User: The target is Gp048.

Target sequence: MTDKVEQLIQEKNLTAPRITPEHIDSVIVDETYTVLPSGKVMVCELILKNGFSVRGESSCVSIENFDRDIGILVSRRNAVDQIWQLEGYLLQQRLHEEAEANDLVASLGGDDCEGCKI

Starting nanobody, numbered sequentially along the chain: QVQLQESGGGLVQPGGSLRLSCAASGDGFSNYDVGWYRQAPGHQRELVAVKFTTGSSYYTESVKGRFTISRDNARKMVYLQMNSLKPEDTAVYYCNALDPNSGRYYSPDDNYWGQGTQVTVSS

Predicted structure:
Amino acid sequence: MTDKVEQLIQEKNLTAPRITPEHIDSVIVDETYTVLPSGKVMVCELILKNGFSVRGESSCVSIENFDRDIGILVSRRNAVDQIWQLEGYLLQQRLHEEAEANDLVASLGGDDCEGCKI
Amino acid sequence: QVQLQESGGGLVQPGGSLRLSCAASGDGFSNYDVGWYRQAPGHQRELVAVKFTTGSSYYTESVKGRFTISRDNARKMVYLQMNSLKPEDTAVYYCNALDPNSGRYYSPDDNYWGQGTQVTVSS
Repeated sequence: MTDKVEQLIQEKNLTAPRITPEHIDSVIVDETYTVLPSGKVMVCELILKNGFSVRGESSCVSIENFDRDIGILVSRRNAVDQIWQLEGYLLQQRLHEEAEANDLVASLGGDDCEGCKI
Repeated sequence: QVQLQESGGGLVQPGGSLRLSCAASGDGFSNYDVGWYRQAPGHQRELVAVKFTTGSSYYTESVKGRFTISRDNARKMVYLQMNSLKPEDTAVYYCNALDPNSGRYYSPDDNYWGQGTQVTVSS
């Protein structure tokens, strides 16, 4: 799935700004893992560079199938999915703000207004 | 279903490097979270590193900065570059693939394991 999507991006020459896995990894500054009292649920909390946090969870149905390391994998993946959504929103917001700034510069009388560029 | 085969283990001096490889066969490799576990004699198997389907990575604390995981979905390969090796890194290293289709719920049937490759770091 991820490999297929990246392949399609290159084949279709889709080079507009996007969120990369390297960027997602770069914003995580701490991670913790907590097993809840049932013994079947793990919660991952990821602390982000700006102080915000996201969480993801994992569970098994039967307590005999609990595995700490698989719990880490599943809960972290689910926490990282939250970061992708947040970063997507931030990128879209930044592009919107850039477009508004460019429209303002154009409306003030020229592409080459020195000192008007933001 | 996926089948996994590790290679690249061996004997190395402290401070040295090794690169482990894991070849996958079967369908759906790009849909699995893939990674490496290790087991030293007398210890439980422990998670070392994962490359998620999204491209994000996880490393256990003791290997951060020394090990780098990568994957090549087109070739169905997983790699673990191990630098600055220490005697405590001595273990059998296992490739793993986890099917994330259950979302936040998992079962033993979601995991596929290789047969392991020995890494020995002499003191």

Advisor: All structures and outcomes here come from computer prediction, and none is measured in an experiment.

User: What does S102T do in the binder's CDR3?

Advisor: Predicted binding stays about the same. S102 has no steady contact, and threonine, one methyl group larger, only grazes target V74 and R77. Elsewhere, binder P100 stops packing on R77 and binder Y106 on V74. The starting design remains the current lead.

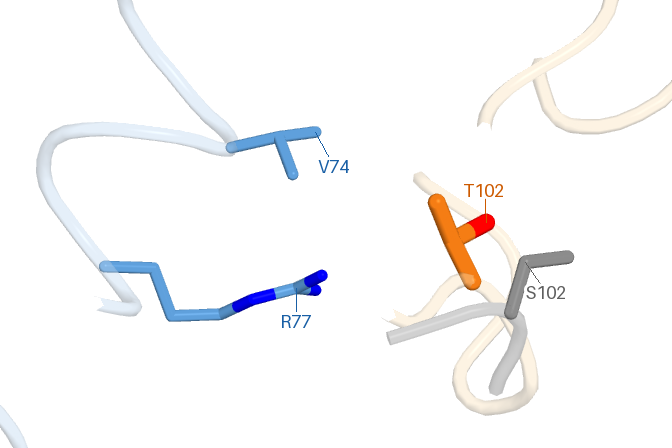
S102T beside target V74 and R77, with the old side chain in gray, the new one in orange and target residues in blue. Dashes in these pictures mark polar contacts in a single prediction; the text follows the consensus of the predictions, so the two can differ.

User: And Y106S, further along that loop?

Advisor: This candidate is predicted to bind more weakly and is set aside. Y106 packs against target S58, S59, C60, I70, G71 and V74, shares a backbone hydrogen bond with S59 and bonds to the backbone of D67. The serine version has no reliable pose, so its contacts are unknown, but such a short side chain probably cannot cover the ring's footprint.

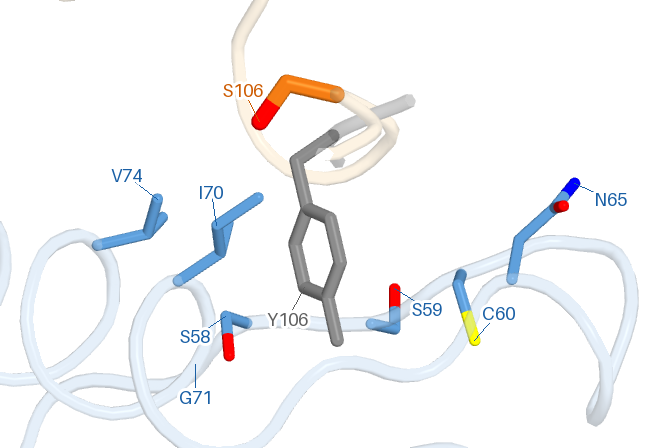
Y106S with target S58, S59, C60, N65, I70, G71 and V74.

User: What about F52L+S57N in CDR2?

Advisor: The prediction is weaker binding, so neither is kept. F52 lies against L73, R76 and R77 on a target helix, while S57 makes backbone hydrogen bonds with target D25 and R76. Leucine gives up the flat aromatic face and asparagine adds bulk, but without a trustworthy pose or separate tests, neither can be singled out.

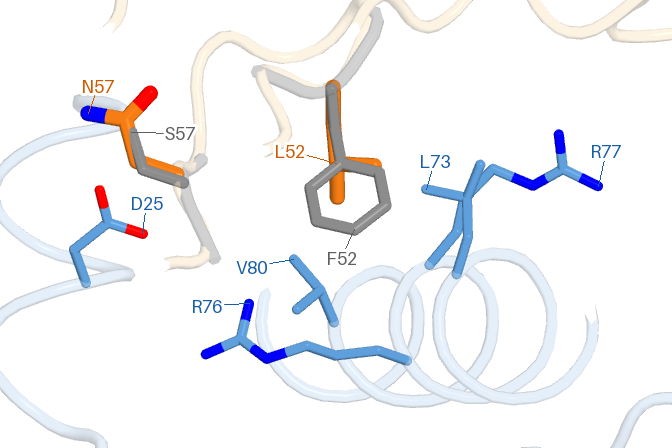
F52L+S57N with target D25, L73, R76, R77 and V80.

User: How does L98I in CDR3 fare?

Advisor: It is predicted to bind far more weakly and is dropped. L98 packs on the hydrophobic target residues I70 and L73, and the replacement cannot be placed with confidence. Isoleucine is the same size but branches closer to the backbone, which suggests that shape matters here as well as hydrophobicity.

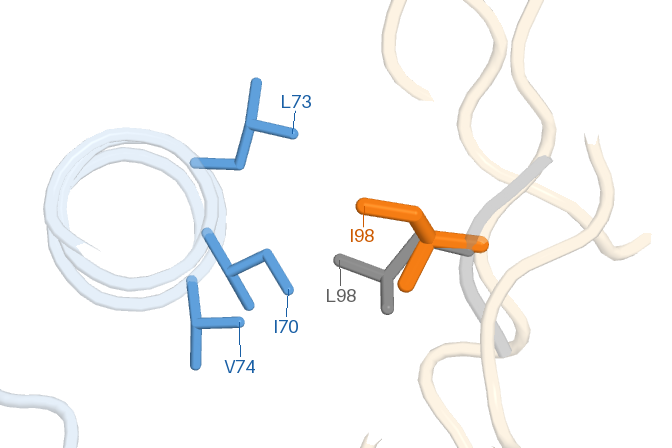
L98I near target I70, L73 and V74.

User: What happens with P100S, also in CDR3?

Advisor: The candidate is predicted to bind more tightly and becomes the current lead. P100 packs on target R77 and hydrogen-bonds to it through the backbone, whereas serine only brushes it. Binder L47 also loses its packing on target L73. These contacts do not explain the gain, though removing proline's rigid ring may let the loop settle more comfortably.

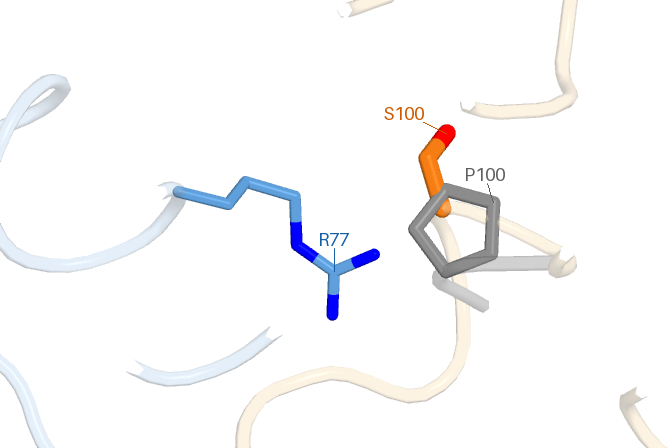
P100S next to target R77.

User: With S100 in place, what does T54S+S102T do?

Advisor: Tighter binding is predicted, and both replacements join the current lead. In CDR2, position 54 still packs on target W84 but loses a backbone hydrogen bond with target M1. Position 102 barely reaches target R77 before or after. The contacts offer no clear reason for the improvement. S102T alone makes little difference on the starting design, but that background has P100, so the credit stays with the pair.

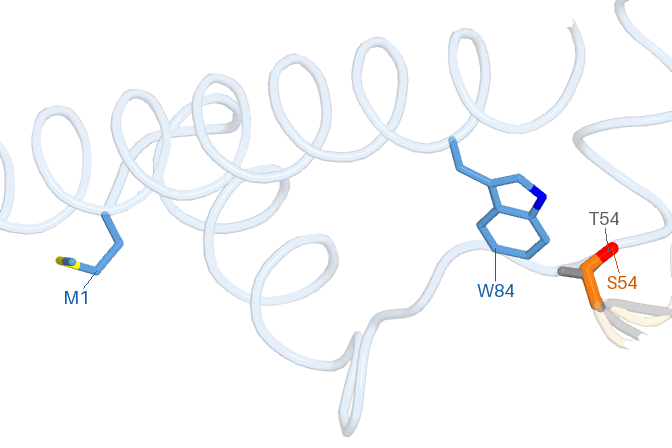
The T54S replacement with target M1 and W84.

User: What about Y58I+S100M, spanning CDR2 and CDR3?

Advisor: Predicted binding is far weaker, and the pair is discarded. Y58 packs on target I72 and R76, while isoleucine keeps only R76. Methionine packs on target R77, as S100 does in the current lead. Binder L47 loses its hydrogen bond and packing with target D69, and binder S54 leaves W84. Meanwhile, binder R45 gains a salt bridge to D69 and binder N111 packs on I70. This suggests a shifted binder, though either replacement could be responsible.

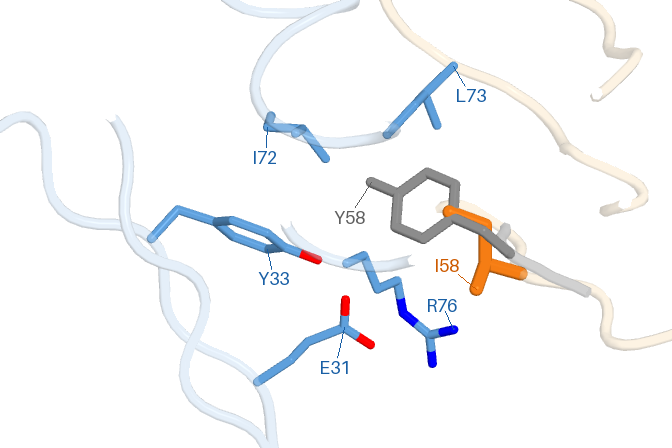
The Y58I replacement with target E31, Y33, I72, L73 and R76.

User: And G103Q in CDR3?

Advisor: It is predicted to bind more weakly, so glycine stays. The backbone hydrogen bond at 103 moves from target R77 to N78. Binder T102 picks up a backbone bond to R77, but binder S100 stops packing on R77 and binder Y106 on V74. Glycine may allow a loop shape that glutamine strains.

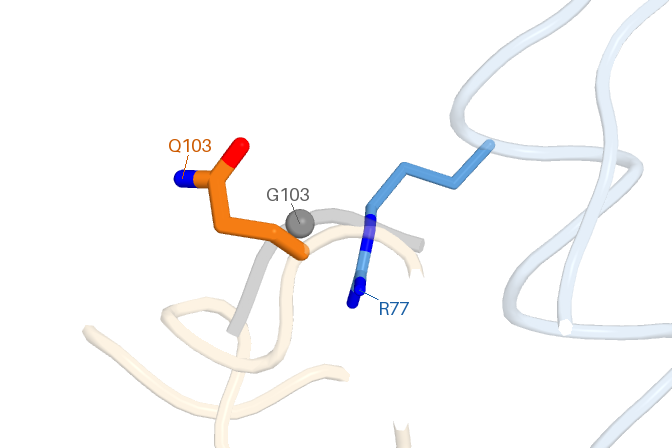
G103Q beside target R77.

User: What does S100F do by itself?

Advisor: Weaker binding is expected, and the current lead keeps serine. Phenylalanine retains the packing on target R77 and adds a backbone hydrogen bond to it, so the contacts do not account for the loss. Serine does better than both proline and phenylalanine, and methionine appears only in a losing pair, so a small, flexible residue may suit this spot.

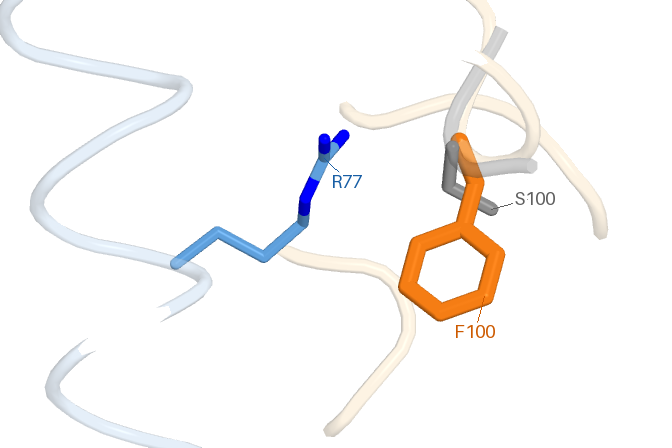
S100F beside target R77.

User: How does Y106S fare on the current lead?

Advisor: Here it is predicted to bind far more weakly and is again left out. Serine keeps the backbone bond with target S59 and hydrogen-bonds to S58, but all of tyrosine's packing disappears, as does its bond to the D67 backbone. Binder S56 gains a hydrogen bond to target R76, while binder S100 stops packing on R77. New polar contacts apparently cannot replace a ring that spans the target's strand and helix.

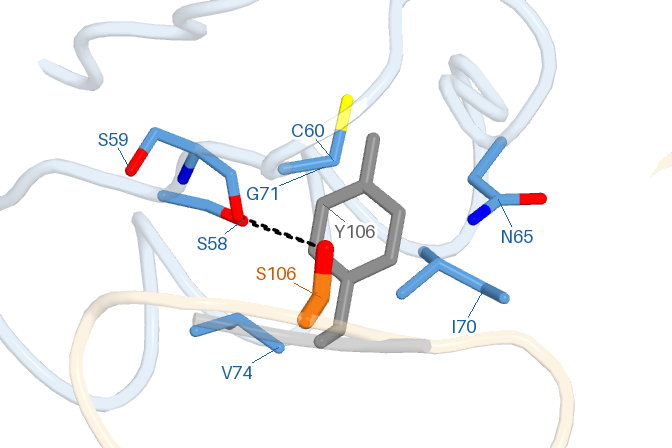
Y106S on the current lead, with target S58, S59, C60, N65, I70, G71 and V74.

User: What about R104S in the same loop?

Advisor: Predicted binding is essentially unchanged, and the current lead retains R104. Serine loses the salt bridge to target E57, but still packs on it, keeps the backbone bond with S59 and adds a hydrogen bond to N78. The charge pair seems dispensable, perhaps because the backbone pairing matters more or the new bond compensates.

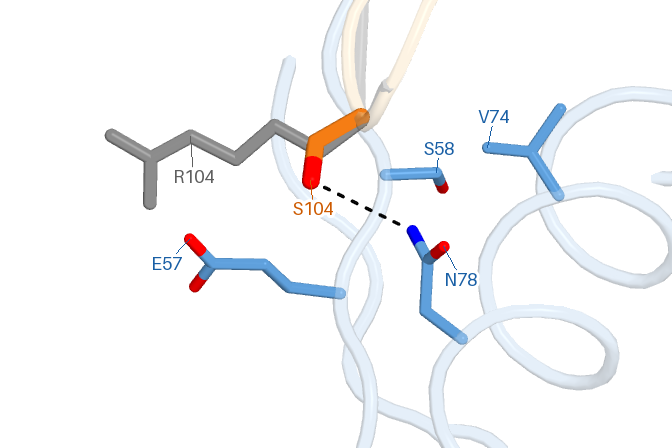
R104S with target E57, S58, V74 and N78.

User: Back in CDR2, what does F52W+S57V do?

Advisor: This candidate is predicted to bind far more weakly and is not carried forward. Tryptophan keeps the packing on target L73 and R77, adds R76 and hydrogen-bonds to the L73 backbone. Valine keeps the backbone bond to target D25 but loses the one to R76. Binder N111 gains packing on I70, yet three binder-to-target contacts vanish: the L47 hydrogen bond to D69, Y58 packing on I72 and the K64 salt bridge with E31. Extra bulk may displace these neighbors, though the two replacements cannot be separated.

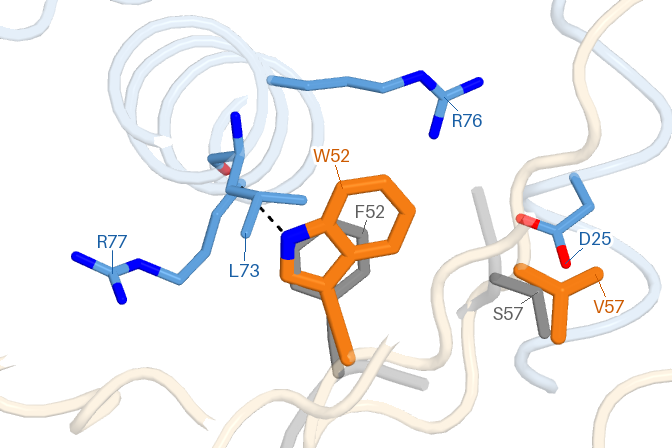
F52W+S57V with target D25, L73, R76 and R77.

User: And S56T, also in CDR2?

Advisor: It is predicted to bind more tightly, making this candidate the current lead. S56 hydrogen-bonds to target D25, whereas threonine packs against P21, I24, D25 and V80. Its methyl group plausibly fills a small, mostly hydrophobic hollow. Binder Y58 also gains packing on target Y33 and L73, and binder T102 forms a hydrogen bond to R77.

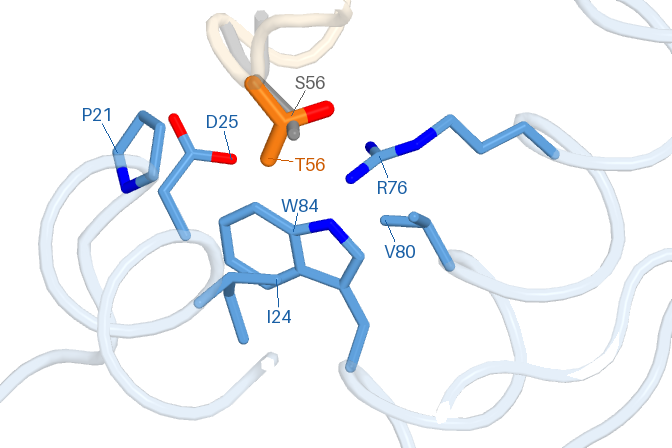
S56T with target P21, I24, D25, R76, V80 and W84.

User: What happens with T56R?

Advisor: Binding is predicted to be far weaker, so threonine stays. No dependable pose emerges to show what replaces its packing on target P21, I24, D25 and V80. Although D25 offers an opposite charge, arginine is probably too long and polar for that hollow, and target R76 nearby may repel it.

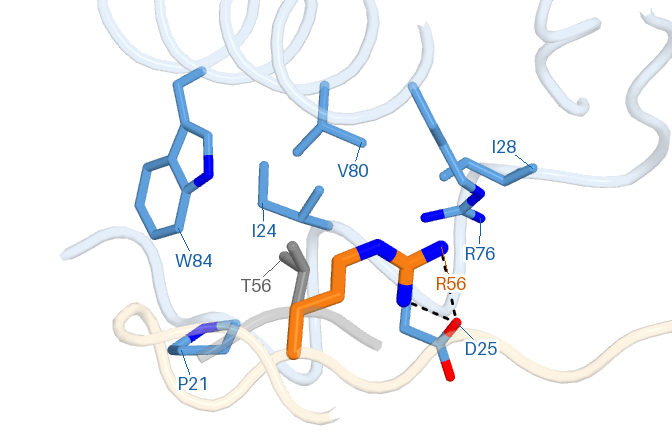
T56R with target P21, I24, D25, I28, R76, V80 and W84.

User: What about Y105E in CDR3?

Advisor: The prediction hardly moves, and the current lead keeps tyrosine. Y105 packs only on target S59, and glutamate lightly touches S59 and V61. Tolerance of such different chemistry suggests that this side chain contributes little.

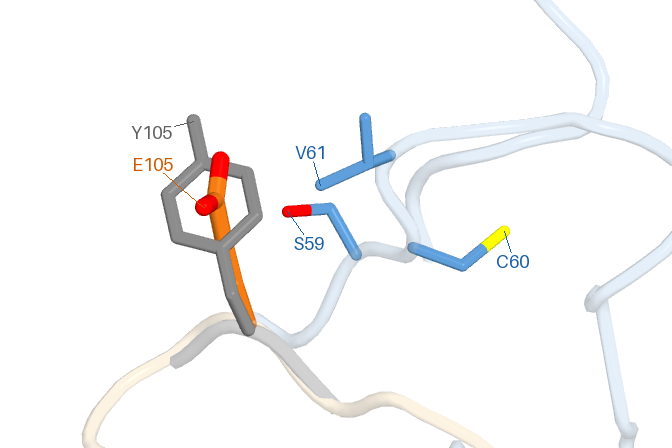
Y105E with target S59, C60 and V61.

User: Which design is best overall?

Advisor: The one carrying T54S+S56T+P100S+S102T. It has a confidently modelled interface and is predicted to bind far more tightly than the start.

Final sequence: QVQLQESGGGLVQPGGSLRLSCAASGDGFSNYDVGWYRQAPGHQRELVAVKFTSGTSYYTESVKGRFTISRDNARKMVYLQMNSLKPEDTAVYYCNALDSNTGRYYSPDDNYWGQGTQVTVSS

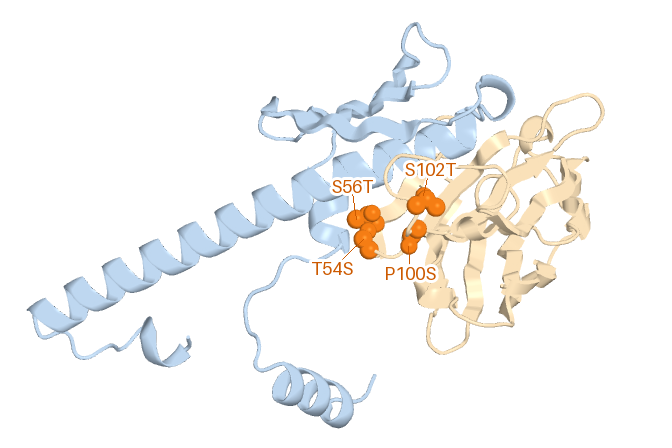
The final complex, with the target in pale blue, the binder in pale orange and side chains that differ from the start as orange spheres.

User: What does this target want from a binder?

Advisor: The predictions favor close, well-shaped packing along the target helix that carries I70, L73 and R77. On the binder, that means tyrosine at 106 and leucine at 98, with F52 and Y58 probably important too, although they and S57 are changed only in pairs. Threonine is favored at 56 against target P21, I24 and V80, serine at 100 and glycine at 103. S54 and T102 are supported as a pair.

The modelled interface also keeps binder L47 on target D69, backbone bonds from binder 104 and 106 to target S59, and salt bridges from binder D33 to R77 and binder K64 to E31, though these are never tested directly. The side chains at 104 and 105 look more tolerant.

The predictions argue against shrinking Y106, moving the branch at 98, or placing bulky residues at 56, 100 or 103. An extra hydrogen bond is no guarantee of tighter predicted binding, especially when it comes at the cost of packing.